# Nanobody design against a Rhodobacterales helix-turn-helix protein

Target, a helix-turn-helix protein from Rhodobacterales: MAERAENYLAALGARLAITRNEKALSQAKMAEALGMSLRAYQSYELGKRSIPIEALIKLHRQFDVDLSWILLGVEAVRLKHDLDKLEEFEVVLDRYLSENGIKLKSEKRGAISARWYRSFLEGKEIAMDDVHTWIELLRE

Starting nanobody, numbered sequentially rather than by an antibody scheme: QVQLQESGGGLVQAGGSLRLSCAASGNTFSINQIGWYRQAPGKEREFVAAIRGRGRTHYADSVKGRFTISRDNAKNTVYLQMNSLKPEDTAVYYCASLYTGYWGQGTQVTVSS

The two are predicted to dock like this:
Amino acid sequence: MAERAENYLAALGARLAITRNEKALSQAKMAEALGMSLRAYQSYELGKRSIPIEALIKLHRQFDVDLSWILLGVEAVRLKHDLDKLEEFEVVLDRYLSENGIKLKSEKRGAISARWYRSFLEGKEIAMDDVHTWIELLRE
Amino acid sequence: QVQLQESGGGLVQAGGSLRLSCAASGNTFSINQIGWYRQAPGKEREFVAAIRGRGRTHYADSVKGRFTISRDNAKNTVYLQMNSLKPEDTAVYYCASLYTGYWGQGTQVTVSS
Repeated sequence: MAERAENYLAALGARLAITRNEKALSQAKMAEALGMSLRAYQSYELGKRSIPIEALIKLHRQFDVDLSWILLGVEAVRLKHDLDKLEEFEVVLDRYLSENGIKLKSEKRGAISARWYRSFLEGKEIAMDDVHTWIELLRE
Repeated sequence: QVQLQESGGGLVQAGGSLRLSCAASGNTFSINQIGWYRQAPGKEREFVAAIRGRGRTHYADSVKGRFTISRDNAKNTVYLQMNSLKPEDTAVYYCASLYTGYWGQGTQVTVSS
């Protein structure tokens, strides 16, 4: 069924389908893993029925899926991954400042890192040229 | 109020290409998480492709390798590049916000054999 208004079950089912595709599983394999019929599983992806809580728990435990994303459309913060990426950025930033003799006050250094992280969470690709522009704007 | 507008549909011969656009009116982050879906006559709606907030893309098995989803944040637009089109790709294509569940009006794609 095509609906033009907000449809929470349809949106949840759509996110469930995306999650399954991310794990490279067919609907049949996912249904088997969850201990349900293919027809039952398909009804969840189509938004015809609410997926049971027990199935969501199995999804999380077996496949490490993002339940916040599936239920709410809000991507969970993945602390280890995000921290690794932040560390990579901080190393590159520190090297750039040192190699160019640039000194920034602590609050301005923090503002650059915060801006980078907000952009990272928004899914933007951030080139170092963009960061260099930010640095030049903040030196003043 | 967020509105999504699809465009780029049309009639194309098998093996051809089309690029669909999903433009959002309103705030610049309304395209952060967009899915493309399609519905052929007499069939249920099916997932086609999606792009999530961190840029990760997803595709239904039936379109992998042929379709590419991309996002242009500056233009507040998500694109679906559809190559090597087949008659079974014929459908009305909808874009939807994966966060709010708001849908576009749909754009017809017809692939003739």

All structures here were modeled, and every effect on binding is a prediction, not a measurement.

## Candidate 1

Note on p.Phe29Asp + p.Asn32Arg: predicted affinity stayed about the same. In the binder's CDR1, Phe29 had made no steady contact and Asn32 had only grazed target Glu122, so there was little to lose. The variant could not be placed reliably, leaving its contacts unknown. The starting sequence remained the working design.

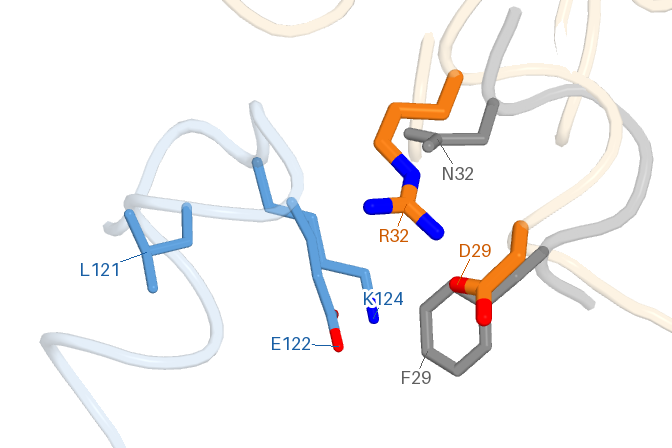
The p.Asn32Arg and p.Phe29Asp edits with target Leu121, Glu122 and Lys124, showing old side chains in gray, new ones in orange and target residues in blue. The close-ups each come from a single predicted structure, whose polar contacts are dashed; the discussion ignores those that don't recur across predictions.

## Candidate 2

In the p.Phe29Gln + p.Arg56Asn + p.Thr100Lys + p.Gly101His variant, predicted recognition was poorer than in the working design. Binder Arg56, in CDR2, had formed a salt bridge with target Glu22, which neutral asparagine cannot do. The other three positions had made marginal contact at most. Losing that charge pair was a plausible cause, but four edits and an uncertain pose left the question open. None was kept.

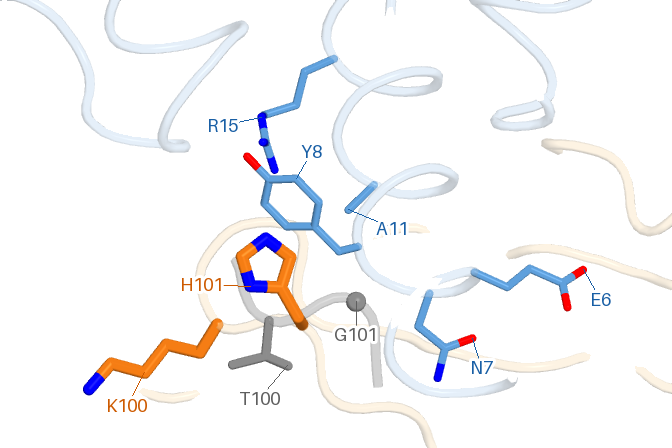
The p.Gly101His and p.Thr100Lys edits with target Glu6, Asn7, Tyr8, Ala11 and Arg15.

## Candidate 3

Following p.Thr28Asp + p.Gly55Asp, computed affinity increased. Neither new aspartate did much directly: binder Asp28 brushed target Glu122, and Asp55 found no steady partner. Nearby, binder Arg56 gained a salt bridge with target Glu75, and both it and Arg54 lost their like-charge proximity to target Arg78, although Arg54 also gave up a salt bridge with target Asp82. A better arrangement of charges around CDR2 may have explained the gain. Both edits entered the working design.

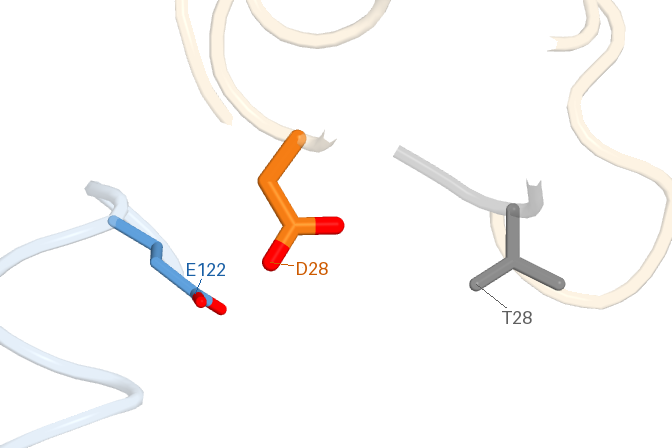
The p.Thr28Asp edit with target Glu122, the old binder laid onto the new pose.

## Candidate 4

The model suggested that p.Arg52Ile + p.Arg54Asn + p.His58Phe + p.Tyr99Thr hindered recognition. Binder Arg52 had bridged target Glu22 and Glu75 while packing against Trp69, and binder His58 had hydrogen-bonded to Glu22. Isoleucine and phenylalanine can supply neither polar interaction, which probably left these carboxylates short of partners. Binder Tyr99 had also rested on target Gly73. No trustworthy pose emerged to test that reading, and the edits were dropped.

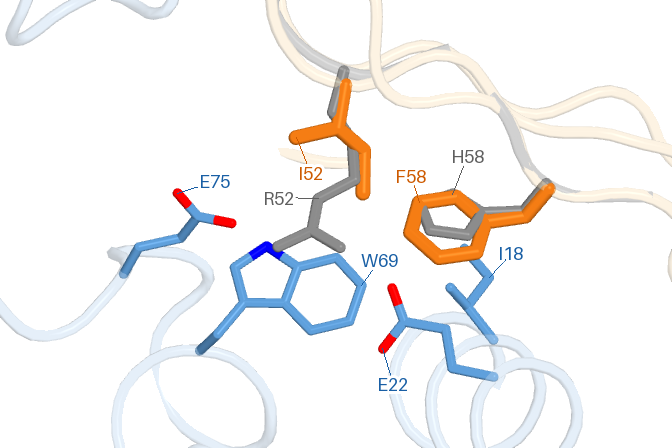
The p.Arg52Ile and p.His58Phe edits with target Ile18, Glu22, Trp69 and Glu75, the variant laid onto the earlier design's pose.

## Candidate 5

Note on p.Leu98Val: predicted affinity weakened. Binder Leu98, in CDR3, had packed against target Ile18 and hydrogen-bonded through its backbone to target Arg15. Valine is also hydrophobic, but it is shorter and branches closer to the backbone, so it may have failed to reach Ile18 or disturbed the loop. Its placement was too uncertain to tell. Leucine stayed.

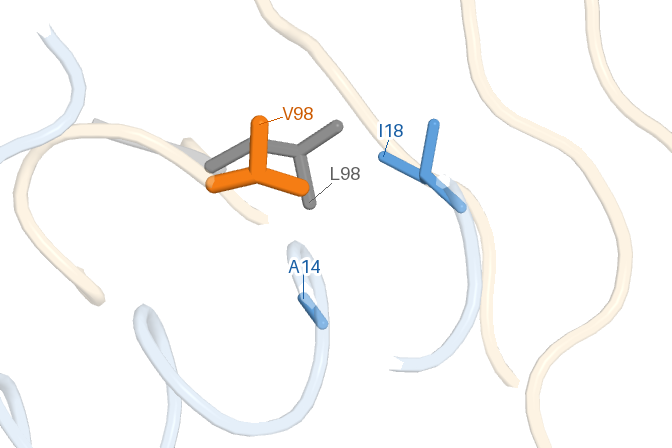
The p.Leu98Val edit with target Ala14 and Ile18.

## Candidate 6

In the p.His58Thr variant, modeled recognition improved over the working design. Binder His58 had packed on target Ile18 and Glu22 and hydrogen-bonded to the latter. Threonine kept all of this and added packing against target Asn21. Its compact side chain, with a methyl for the hydrophobic surface and a hydroxyl for the carboxylate, appeared to suit this mixed stretch of helix. The edit was carried forward.

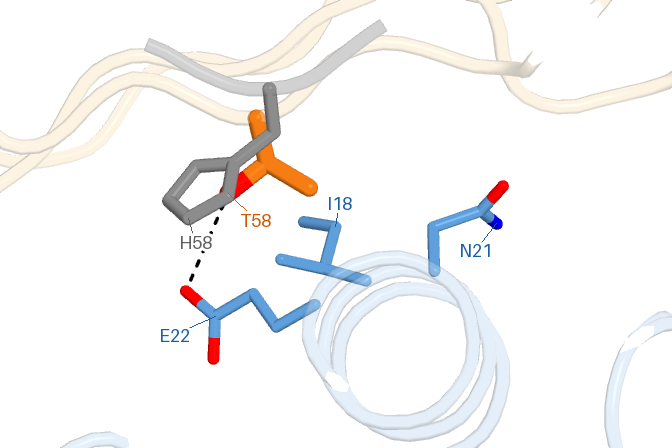
The p.His58Thr edit with target Ile18, Asn21 and Glu22.

## Candidate 7

Following p.Asn32Tyr + p.Arg54Val + p.Arg56Tyr + p.Thr58Phe, computed affinity fell sharply. Binder positions 32 and 54 had contributed little contact, but Arg56 had paired with target Glu22 and Glu75, and Thr58 had hydrogen-bonded to Glu22. Putting aromatic rings at 56 and 58 removed a charge and a small donor from an acidic patch, a likely source of the loss. The model could not settle on a pose, and the working design was unchanged.

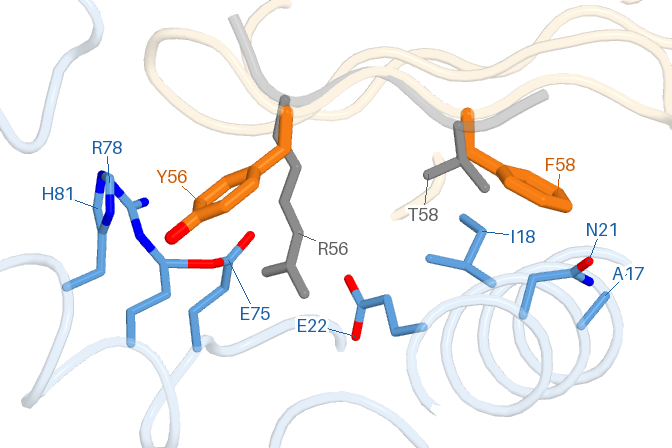
The p.Thr58Phe and p.Arg56Tyr edits with target residues including Ile18, Asn21, Glu22 and Glu75.

## Candidate 8

The model suggested that p.Arg54Lys + p.Tyr99Asp enhanced recognition. Binder Arg54 had only skimmed target Gly123, whereas lysine formed a salt bridge with target Glu125. In CDR3, Asp99 gave up the tyrosine's packing on target Gly73 and lay lightly against that residue and Arg15. Binder Asn32 also began packing on target Glu122. The new charge pair may have helped, though neither edit was tested alone. Both were adopted.

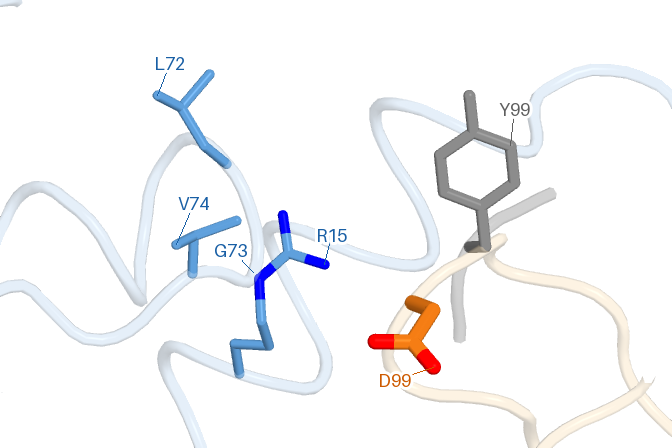
The p.Tyr99Asp edit with target Arg15, Leu72, Gly73 and Val74.

## Candidate 9

Note on p.Gln33Phe + p.Arg52Ile + p.Asp99Ser + p.Tyr102Met: predicted affinity weakened greatly. Binder Gln33 had hydrogen-bonded to target Trp69 and the backbone of Gly73, while binder Arg52 had held target Glu22 and Glu75. Their nonpolar replacements could make none of those bonds, which probably mattered more than the light contacts of Asp99 or the packing of Tyr102 on target Asn7. The variant's position on the target was unresolved, and it was set aside.

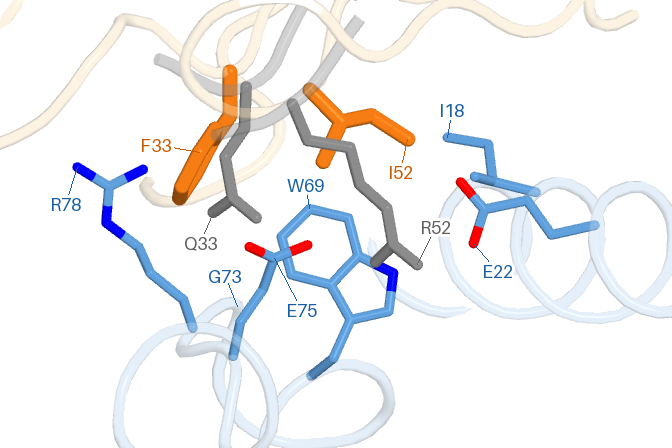
The p.Arg52Ile and p.Gln33Phe edits with target residues including Glu22, Trp69, Gly73 and Glu75.

## Candidate 10

In the p.Ile34Val variant, predicted recognition was about equal to that of the working design. Neither side chain at this CDR1 position made steady contact with the target, so trimming one carbon apparently changed little. Isoleucine was retained.

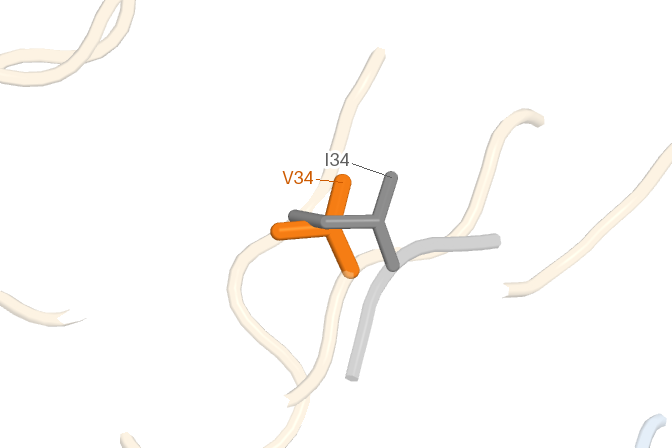
The p.Ile34Val edit, with no target residue close enough to draw.

## Candidate 11

Following p.Lys54Ser + p.Thr58Leu, computed affinity decreased. Binder Leu58 still packed on target Ile18, Asn21 and Glu22, but lacked threonine's hydrogen bond to Glu22. Binder Ser54 traded the salt bridge with target Glu125 for hydrogen bonds to Glu75. Farther away, framework Glu44 lost its contacts with target Leu46 and Lys48. Some new contacts, including binder Leu98 on target Trp69, evidently did not compensate. Packing alone seemed insufficient at position 58, though the accompanying edit clouded that inference. Neither was kept.

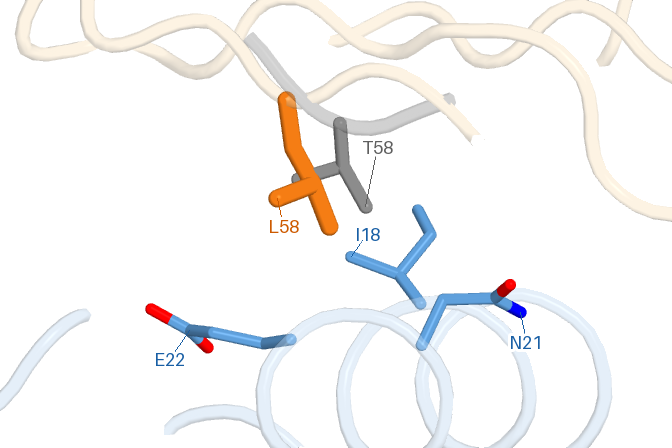
The p.Thr58Leu edit with target Ile18, Asn21 and Glu22.

## Candidate 12

The model suggested that p.Ser30Tyr + p.Gln33Trp + p.Arg56His + p.Tyr102Leu severely hindered recognition. Binder Trp33 packed on target Ile18 and Trp69 but lost glutamine's hydrogen bonds. Binder His56 offered a hydrogen bond to target Glu22 in place of salt bridges to Glu22 and Glu75. Binder Leu102 lost touch with target Asn7, and position 30 remained peripheral.

The pose also shifted, separating binder Arg52 from target Glu22 and Trp69, and binder Thr58 from target Ile18. The bulky tryptophan may have displaced its neighbors. The edits were discarded.

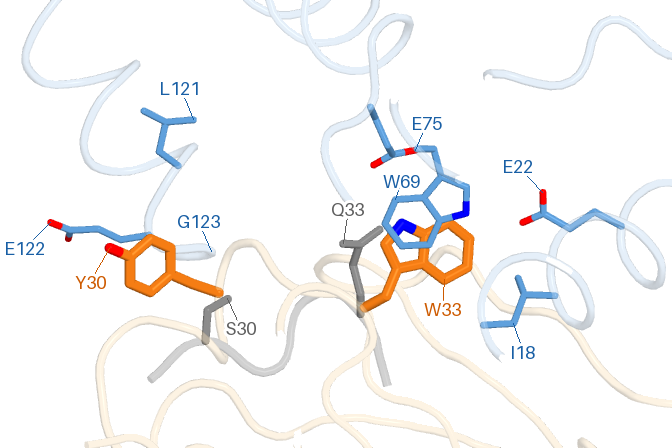
The p.Gln33Trp and p.Ser30Tyr edits with target residues including Ile18, Trp69, Leu121 and Glu122.

## Candidate 13

Note on p.Asn32Leu + p.Arg52Leu: predicted affinity declined. Binder Leu52 preserved the packing on target Trp69 but lost the salt bridges to Glu22 and Glu75, imitating only the hydrocarbon part of arginine. Binder Leu32 lost asparagine's hydrogen bond to the backbone of target Leu121 and its packing on Glu122. Binder Thr58 also slipped off target Ile18 and Asn21. Either edit could have contributed, and the working design stood.

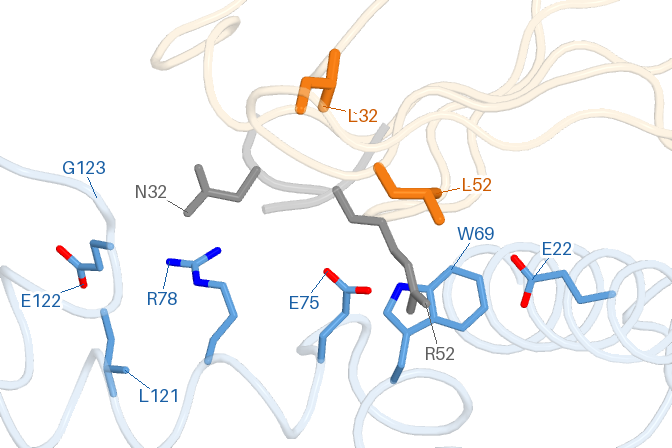
The p.Arg52Leu and p.Asn32Leu edits with target residues including Glu22, Trp69, Glu75, Leu121 and Glu122.

## Candidate 14

In the p.Arg52Leu + p.Thr58Phe variant, modeled recognition was far poorer than in the working design. Binder Leu52 again kept only the contact with target Trp69. Binder Phe58 packed on target Ile18 and Glu22 but lost the Asn21 contact and the hydrogen bond. Target Glu22 was thus deprived of two polar partners and faced a nonpolar ring, which probably explained the size of the loss. Both edits were rejected.

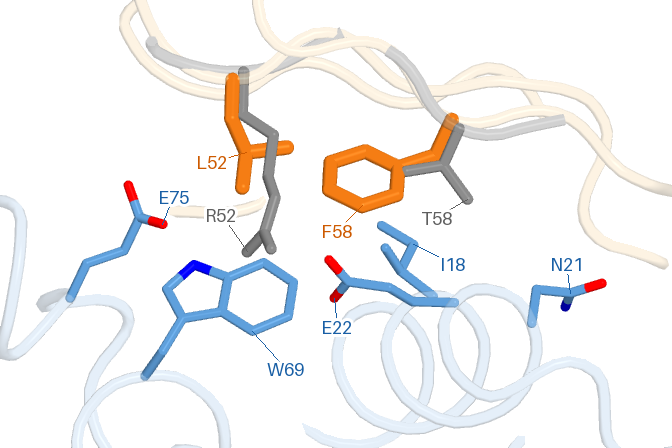
The p.Thr58Phe and p.Arg52Leu edits with target Ile18, Asn21, Glu22, Trp69 and Glu75.

## Candidate 15

Following p.Gln33Asn + p.Thr100His, computed affinity dropped. Binder Asn33 packed on target Trp69 but no longer hydrogen-bonded to it or to the Gly73 backbone. Asparagine carries the same amide as glutamine on a chain one carbon shorter, so reach appeared to matter. Binder His100 lost only faint contacts with target Asn7 and Ala11. Elsewhere, binder Thr58 left target Ile18, while binder Leu98 and Trp103 gained some packing. Neither edit was carried forward.

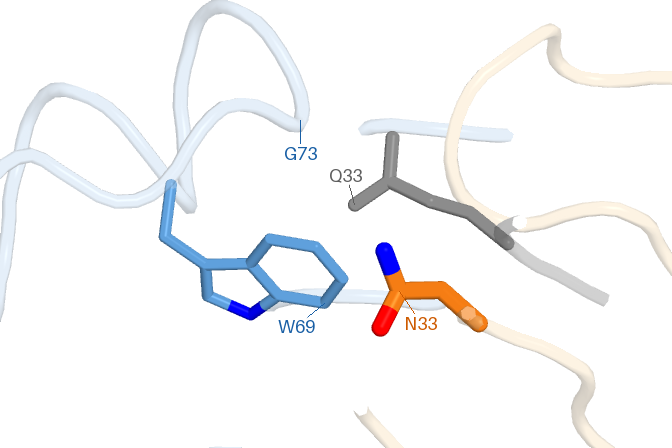
The p.Gln33Asn edit with target Trp69 and Gly73.

## Candidate 16

The model suggested that p.Gly53Ser + p.Lys54Leu + p.Thr57Ile + p.Asp99Gly enhanced recognition. Where glycine had made no steady contact, binder Ser53 hydrogen-bonded to target Glu75 and packed on Arg78. Binder Leu54 exchanged the Glu125 salt bridge for packing on target His81. Binder Ile57 had no steady partner, and Gly99 only grazed the target.

Binder Gln33 and Arg52 gained packing on target Glu75, and binder Trp103 on target Ala14, while binder Arg56 lost its bridge to Glu75 and Asn32 left target Glu122. A closer fit around Glu75 and the adjoining helix may have produced the gain, but no edit was isolated. All four were adopted.

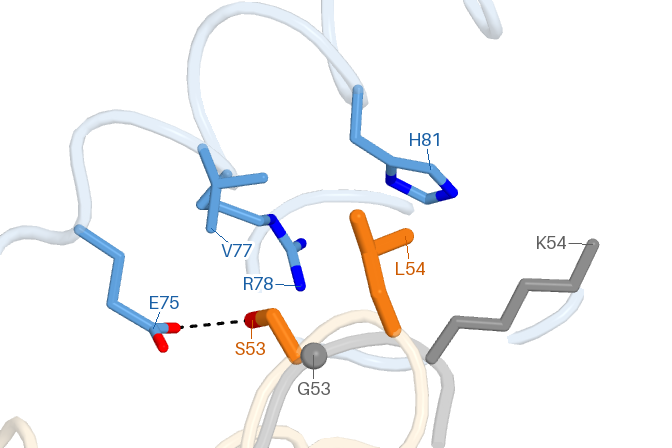
The p.Lys54Leu and p.Gly53Ser edits with target Glu75, Val77, Arg78 and His81, the old binder laid onto the new pose.

## The resulting design and what the predictions favored

Candidate 16 was the best design overall, predicted to bind far better than the start, with moderate confidence in its modeled interface. Relative to the start, it carried p.Thr28Asp + p.Gly53Ser + p.Arg54Leu + p.Gly55Asp + p.Thr57Ile + p.His58Thr + p.Tyr99Gly.

Its sequence: QVQLQESGGGLVQAGGSLRLSCAASGNDFSINQIGWYRQAPGKEREFVAAIRSLDRITYADSVKGRFTISRDNAKNTVYLQMNSLKPEDTAVYYCASLGTGYWGQGTQVTVSS

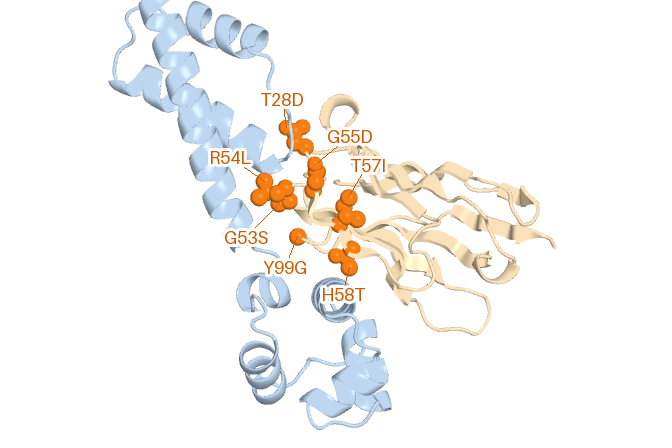
The whole final complex, with the target in pale blue, the binder in pale orange and side chains that differ from the start as orange spheres.

The predictions favored polar partners for target Glu22 and Glu75: arginine at binder position 52 to bridge both, arginine at 56 for Glu22, and a compact hydrogen-bond donor at 58, where threonine did best. They also favored glutamine at binder position 33, long enough to bond with target Trp69 and the Gly73 backbone. Among these positions, only 58 was tested alone.

Target Ile18 drew hydrophobic packing from binder Phe47, Ala50 and Leu98, and even valine was a poorer choice at 98. Binder Tyr37 and Trp103 covered target Ala14, and binder Glu44 paired with target Lys48, though these framework residues were never varied. Positions 54 and 99 appeared more flexible, and Ser53 with Leu54 offered a way to reach target Arg78 and His81.

The predictions weighed against shortening binder Gln33 or Leu98, removing the charges at 52 and 56, and putting hydrophobic or aromatic side chains at 33, 52 or 58, where packing did not appear to make up for lost hydrogen bonds and salt bridges.